A loop phenylalanine, set between a proline and a glycine, marked the site on this target, a 4Fe-4S ferredoxin-type domain-containing protein from unclassified Anaerolineae. The binder was an antibody Fv. All structures were modelled, and every outcome was a prediction drawn from them rather than a measurement.

Target: MVVLKGMSAMIQNSKTQIQAVPWVNVALCQACDKCLARSICRSKALVQLDREEPPFVDGSRCYGCDLCIPACPFGAIGLNQ

Starting design: VH: EVQLVESGGGLVQPGGSLRLSCAASEFTFYYPIMSWVRQAPGKGLEWVSVIYSGDYTNYADSVKGRFTISRDNSKNTLYLQMNSLRAEDTGVYYCARIETIDKFYWGQGTLVTVSS VL: DIQMTQSPSSLSASVGDRVTITCQASQDIYGPFNWYQQKPGKAPKLLIFDIDSLQTGVPSRFSASGSGTDFTFTISSLQPEDIATYYCHQFDGYLQTFGQGTRLEIK

Folding the sequences together gives this model.
Amino acid sequence: MVVLKGMSAMIQNSKTQIQAVPWVNVALCQACDKCLARSICRSKALVQLDREEPPFVDGSRCYGCDLCIPACPFGAIGLNQ
Amino acid sequence: EVQLVESGGGLVQPGGSLRLSCAASEFTFYYPIMSWVRQAPGKGLEWVSVIYSGDYTNYADSVKGRFTISRDNSKNTLYLQMNSLRAEDTGVYYCARIETIDKFYWGQGTLVTVSS
Amino acid sequence: DIQMTQSPSSLSASVGDRVTITCQASQDIYGPFNWYQQKPGKAPKLLIFDIDSLQTGVPSRFSASGSGTDFTFTISSLQPEDIATYYCHQFDGYLQTFGQGTRLEIK
Repeated sequence: MVVLKGMSAMIQNSKTQIQAVPWVNVALCQACDKCLARSICRSKALVQLDREEPPFVDGSRCYGCDLCIPACPFGAIGLNQ
Repeated sequence: EVQLVESGGGLVQPGGSLRLSCAASEFTFYYPIMSWVRQAPGKGLEWVSVIYSGDYTNYADSVKGRFTISRDNSKNTLYLQMNSLRAEDTGVYYCARIETIDKFYWGQGTLVTVSS
Repeated sequence: DIQMTQSPSSLSASVGDRVTITCQASQDIYGPFNWYQQKPGKAPKLLIFDIDSLQTGVPSRFSASGSGTDFTFTISSLQPEDIATYYCHQFDGYLQTFGQGTRLEIK
């Protein structure tokens, strides 16, 4: 337990900035046909495969602007923890 | 159908303050995007401010630092606190509500006149 | 900051004419892009949303198209009730921007 530290602590401090990708809470999402959050997403990272399914965030496209979060009136989009 | 009714406009001297209200006719269980848009006499539409779900807000540069948008969702009411008013703030103030990309609703506007 | 330049600023045309209004953005548009009609003393009315989708109840003589920075609004056959001022509008998630408007009159 009391082995080492240093490099791990510094790496941990920077890790949260790299992994701040929004996610969709399917319990709150209304699967809106004309979703505003999707239409605001500049990188098209908020992907809906079927009109009756909640969208999901494609992390490989998302650059973390977070504009989609306030754009959902149902509060269905948030940050990972 | 949602109806929006603005109030609180009137005549005010430069440097004065006004608080505009916008009441929505329907109770909602969610927090649509609300905005203020103004129009000077004989001029075009100018966006003023927006409030999103949660507390995130944004303002046009021309009003930043002088105007504050807020809402009370329990009353279905949007507010615009306008301080340090100038003559160029004169116009009709509309509230607007955005729910989805095809559901944009507008009030009928309230007139604000800033004049000595 | 996105600026929207609308052309022409005013237009006079005859009933039955094809009317075209253009809107040019200072940057590529990625969010919702709309067209509004405003009649004197009234609030704006949404005609076309998301570039080219016609709002419910809007006559089919209205249409629009565009991408990137260049957007076009068309009335295929002008009717007397189309006298109004028309605005383009964008919402990028930060700011909203209106074009300066096109006032349309009948000769």

H: and L: mark the binder's heavy and light chains, each numbered sequentially; target residues have no prefix. Each design was made from and compared with the best so far, called the reference.

## Design 1

H:Ile33→Thr + H:Tyr52→His + L:Tyr30→Glu replaced side chains resting on Ala71, Pro70 and Arg42, respectively. Predicted binding was reduced. The binder sat differently, with H:Thr33 hydrogen-bonded to the Phe74 backbone, H:His52 against Pro73 and Gly75, and L:Glu30 salt-bridged to Lys34. These contacts apparently did not repay the original packing.

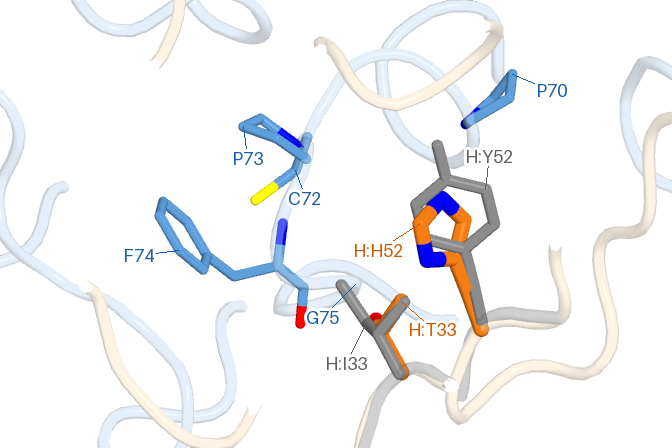
H:Tyr52→His + H:Ile33→Thr near Pro73 and Phe74, with the old binder laid onto the new pose (old side chains gray, new orange, target blue). Dashes in these pictures mark polar contacts in a single prediction; only those that persist from model to model count as bonds in the text.

## Design 2

H:Tyr52→Met + H:Ser53→His changed a tyrosine lying against Pro70 and a serine hydrogen-bonded to the Pro70 and Cys72 backbones. The pair was predicted to be advantageous, and this design became the reference. H:Met52 covered Pro70 and Ala71, while H:His53 kept the main-chain bond to Pro70 and leaned on Pro70 and Gly75. Broader packing probably outweighed the lost serine bonds.

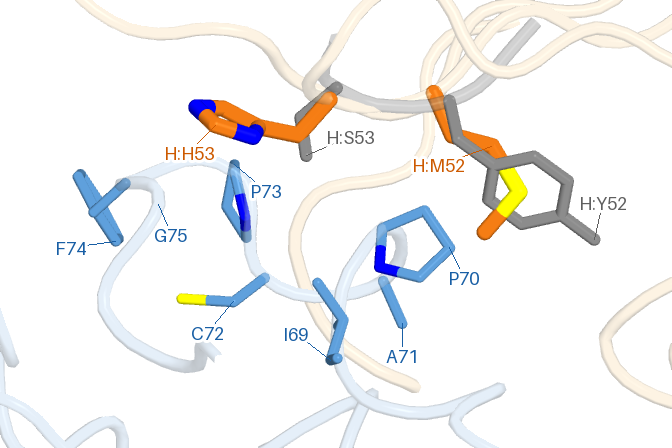
H:Ser53→His + H:Tyr52→Met beside Pro70, Ala71 and Gly75.

## Design 3

In H:Tyr31→Leu + L:Gly93→Asp, the tyrosine had shared a backbone hydrogen bond with Pro73, and the glycine had grazed Ile40 and Leu67. Predicted binding was reduced. Yet the Pro73 bond survived and both L:Asp93 and L:Asp92 formed salt bridges with Arg42, so the contacts left the result unexplained.

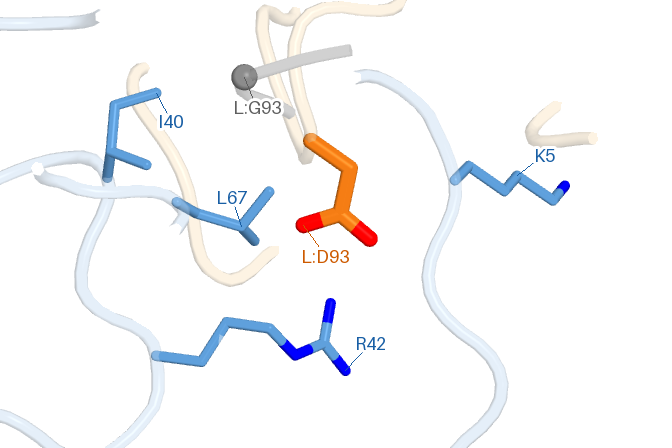
L:Gly93→Asp near Ile40, Arg42 and Leu67.

## Design 4

H:Pro32→Tyr + H:His53→Arg + H:Tyr56→Met altered a proline brushing Pro73 and two rings on Pro70. The set was predicted to be very damaging. H:Tyr32 met Pro73, but H:Met56 made little contact, the backbone bonds to Pro70 and Pro73 vanished, and H:Tyr30 left Pro73 and Phe74. The rigid proline may have been shaping its loop.

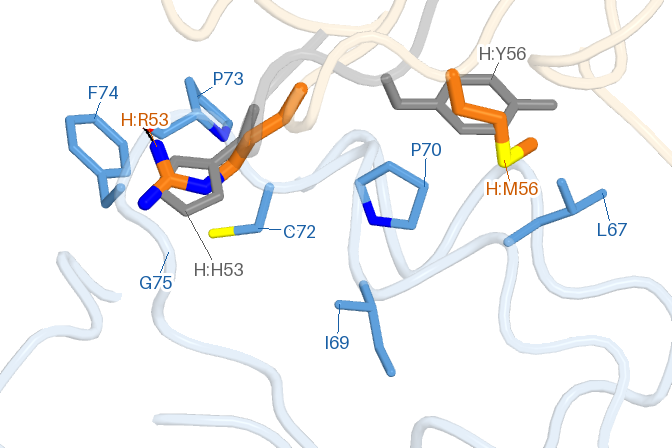
H:His53→Arg + H:Tyr56→Met around Leu67, Pro70 and Gly75.

## Design 5

H:Tyr31→Arg + H:Tyr56→Asn + L:Tyr94→Asn exchanged tyrosines contacting Pro73, Pro70 and Leu67, respectively. Predicted binding was sharply reduced. The binder could not be placed reliably, perhaps because small, polar asparagines covered the nonpolar Pro70 and Leu67 poorly.

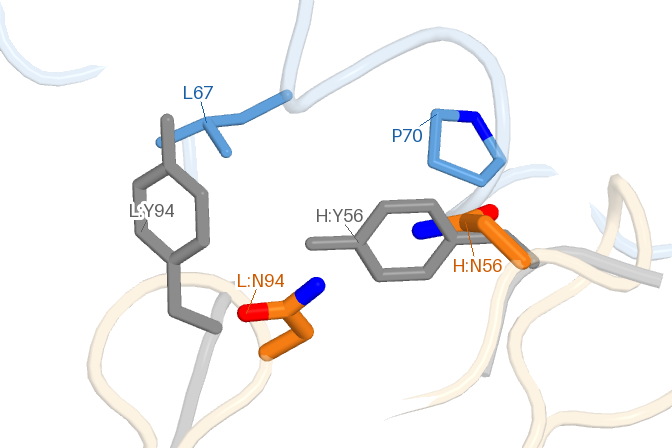
H:Tyr56→Asn + L:Tyr94→Asn by Leu67 and Pro70, laid onto the reference pose.

## Design 6

H:Asp55→Gly + H:Ile101→Pro replaced an aspartate without lasting contact and an isoleucine that touched Lys34 and Leu36 and bonded to the Lys34 backbone. This was predicted to be severely damaging. No dependable pose emerged. Proline lacks an amide hydrogen and glycine adds flexibility, so either could have disturbed its loop.

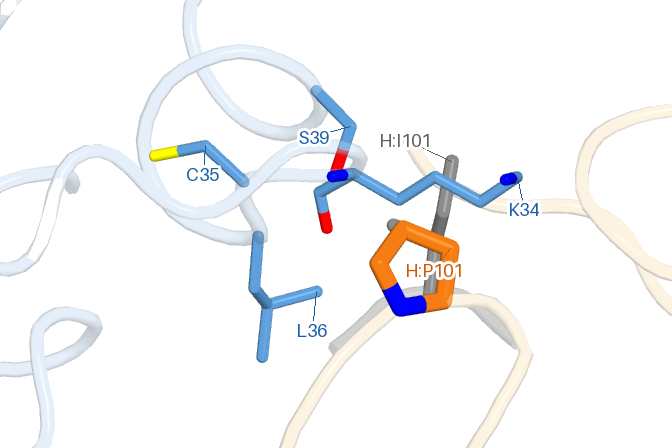
H:Ile101→Pro by Lys34 and Leu36, laid onto the reference pose.

## Design 7

H:Tyr31→Asn + L:Pro32→Leu changed the backbone partner of Pro73 and a proline resting on Ser39. Predicted binding was essentially unchanged, and the reference stayed. H:Asn31 kept the bond, which evidently needed no aromatic ring. L:Leu32 only skimmed the target, possibly offset by H:Ile98 reaching Leu36.

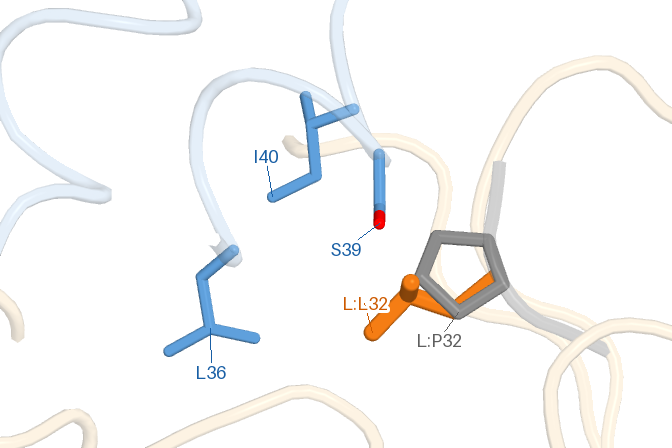
L:Pro32→Leu near Leu36, Ser39 and Ile40.

## Design 8

Before H:Pro32→Val + H:His53→Phe + L:Tyr30→Ser, the proline had brushed Pro73, the histidine had lain on Pro70 and Gly75, and the tyrosine on Arg42. Predicted binding was greatly reduced. All three replacements kept the same partners, leaving no clear cause in the contacts.

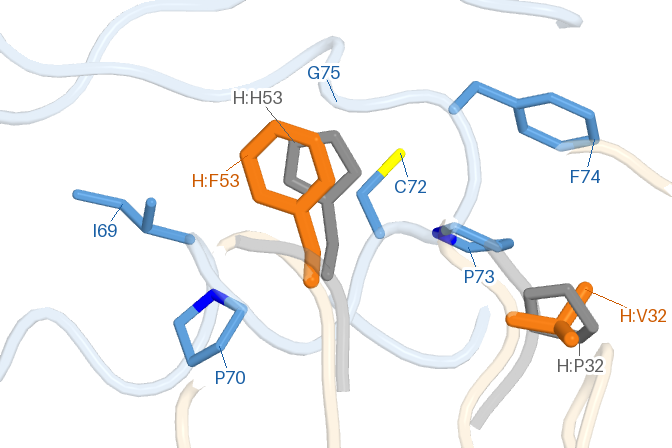
H:His53→Phe + H:Pro32→Val beside Pro70, Pro73 and Gly75.

## Design 9

H:Tyr30→Leu + H:Ile33→Leu + L:Asp92→Pro altered a ring on Pro73 and Phe74, an isoleucine on Leu36, and an aspartate grazing Ile40 and Leu67. Together they were predicted to be highly damaging. The pose shifted: H:Leu33 retained Leu36, but H:Leu30 scarcely reached Pro73 and L:Phe91 came off Ile40. Losing the tyrosine's broad face may have contributed.

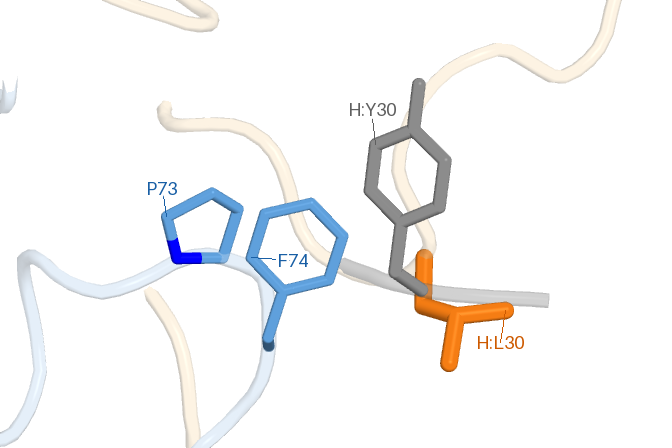
H:Tyr30→Leu next to Pro73 and Phe74.

## Design 10

H:His53→Tyr + H:Ile101→Thr + H:Asp102→Gln changed the ring on Pro70 and Gly75 and two residues contacting Lys34. Predicted binding was improved, making this the new reference. H:Tyr53 and H:Thr100 both reached Phe74. H:Thr101 nearly let go, while H:Gln102 took over bonding to the Lys34 backbone and packing against Leu36. L:Gly31 also gained a backbone bond with Ser39. Wider coverage probably helped, though no substitution could be credited alone.

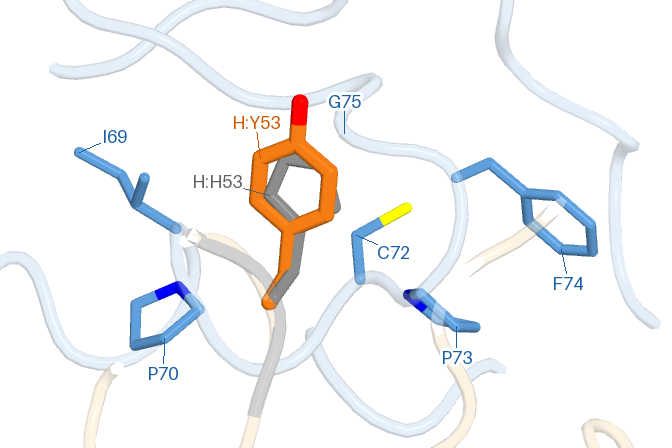
H:His53→Tyr beside Pro70, Phe74 and Gly75.

## Design 11

H:Phe29→Leu + H:Pro32→Gln replaced a phenylalanine with no persistent contact and the proline at the edge of Pro73. The pair was predicted to be damaging. Neither new residue engaged the target, H:Tyr30 lost Pro73 and Phe74, and H:Tyr31 lost its backbone bond. The old residues likely supported the loop's shape.

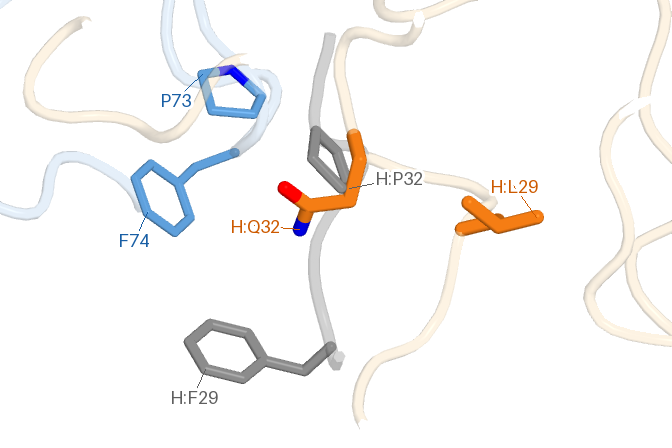
H:Pro32→Gln + H:Phe29→Leu near Pro73 and Phe74.

## Design 12

H:Phe29→Val + H:Tyr31→Trp changed the same phenylalanine and the tyrosine bonded to Pro73. Predicted binding was reduced. H:Trp31 lay against Pro73 without the backbone bond, and H:Tyr30 slipped off that proline, again suggesting a displaced loop.

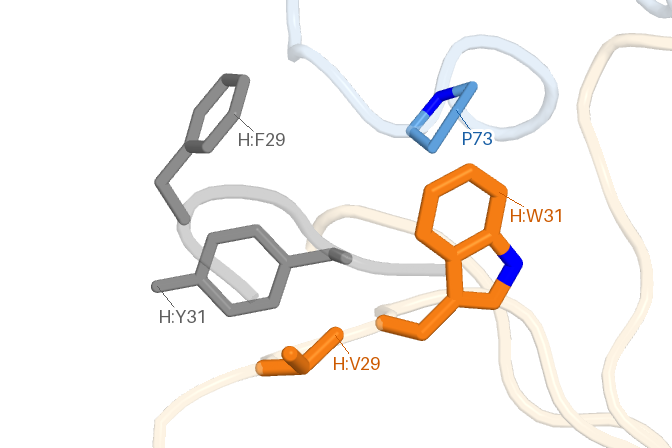
H:Tyr31→Trp + H:Phe29→Val near Pro73, with the old binder laid onto the new pose.

## Design 13

H:Tyr53→Ser + H:Gln102→Asp restored two starting residues, removing the ring over Pro70, Phe74 and Gly75 and the glutamine on Lys34 and Leu36. The reversal was predicted to be damaging. H:Ser53 bonded to Pro70 and Cys72 but covered less, H:Asp102 touched only Lys34, and the L:Gly31 bond disappeared. Although H:Thr101 bonded to Lys34, the larger, neutral pair seemed to fit better.

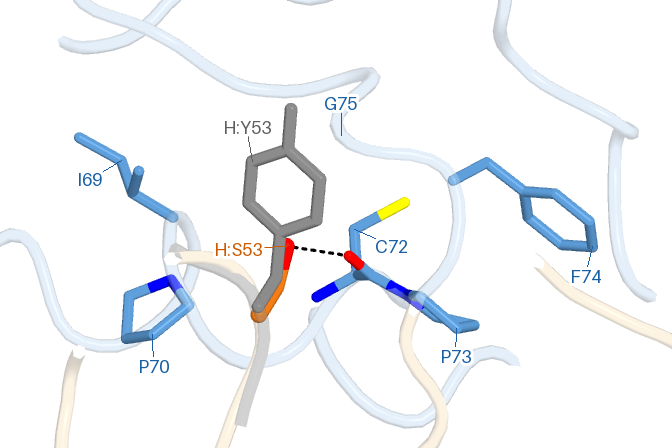
H:Tyr53→Ser beside Pro70, Cys72 and Phe74.

## Design 14

H:Ile33→Met + L:Tyr30→Ile replaced an isoleucine spanning Leu36 and Ala71 and the tyrosine on Arg42. Predicted binding was strongly reduced. L:Ile30 still met Arg42, but H:Met33 merely grazed Leu36, and L:Gly31 lost its Ser39 bond. Flexible methionine may have filled the space less well than isoleucine.

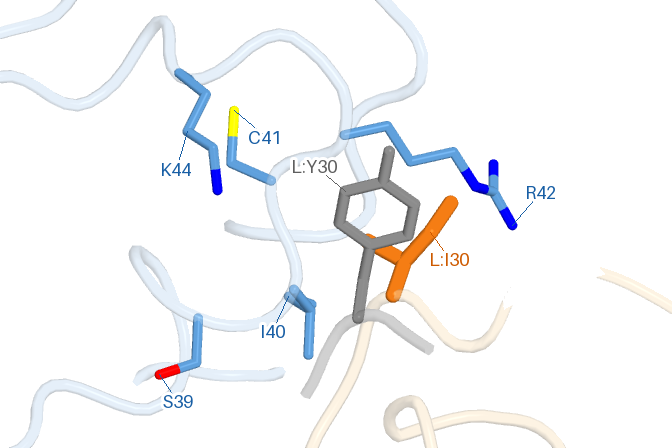
L:Tyr30→Ile near Ser39 and Arg42.

## Design 15

H:Tyr31→Trp + H:Gln102→Arg + L:Gly31→Leu changed residues bonded to the backbones of Pro73, Lys34 and Ser39, respectively. The combination was predicted to be very damaging. H:Trp31 kept its bond, whereas the other two retained only packing. Arginine's charge beside Lys34 and added bulk beside Ser39 were plausible causes.

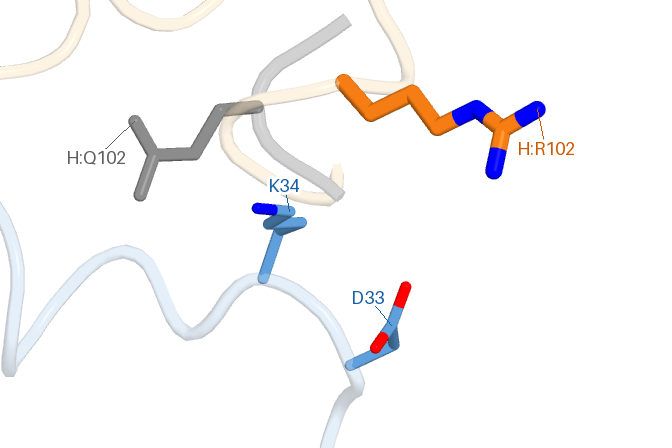
H:Gln102→Arg near Asp33 and Lys34, with the old binder laid onto the new pose.

## Overall result

Design 10 was the best, carrying H:Tyr52→Met + H:Ser53→Tyr + H:Ile101→Thr + H:Asp102→Gln. Its predicted binding was much improved over the start, with moderate confidence in the modelled interface.

Final design: VH: EVQLVESGGGLVQPGGSLRLSCAASEFTFYYPIMSWVRQAPGKGLEWVSVIMYGDYTNYADSVKGRFTISRDNSKNTLYLQMNSLRAEDTGVYYCARIETTQKFYWGQGTLVTVSS VL: DIQMTQSPSSLSASVGDRVTITCQASQDIYGPFNWYQQKPGKAPKLLIFDIDSLQTGVPSRFSASGSGTDFTFTISSLQPEDIATYYCHQFDGYLQTFGQGTRLEIK

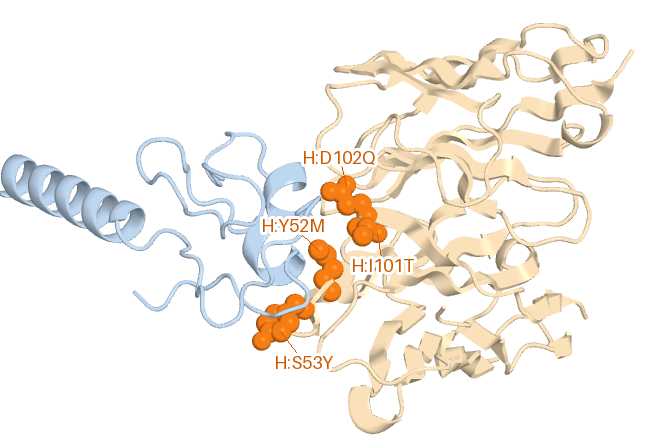
The final complex, with the target pale blue, the binder pale orange and side chains differing from the start as orange spheres.

## What the predictions favored

The predictions favored nonpolar coverage combined with hydrogen bonds to the target's backbone. From Pro70 to Gly75, that meant tyrosines at H:30, H:53 and H:56, methionine at H:52 and isoleucine at H:33. H:31 bonded through its main chain and tolerated asparagine. Around Lys34, Leu36 and Ser39, neutral H:Gln102 and tiny L:Gly31 were preferred, while L:Tyr30 and L:Asp92 held Arg42 and L:Tyr94 covered Leu67.

Because substitutions came in groups, the cautions remained inferences: avoid replacing H:Phe29 or H:Pro32 despite their scant contact, shrinking the final design's packing tyrosines, or putting arginine at H:53 or H:102. Added salt bridges did not ensure better predicted binding.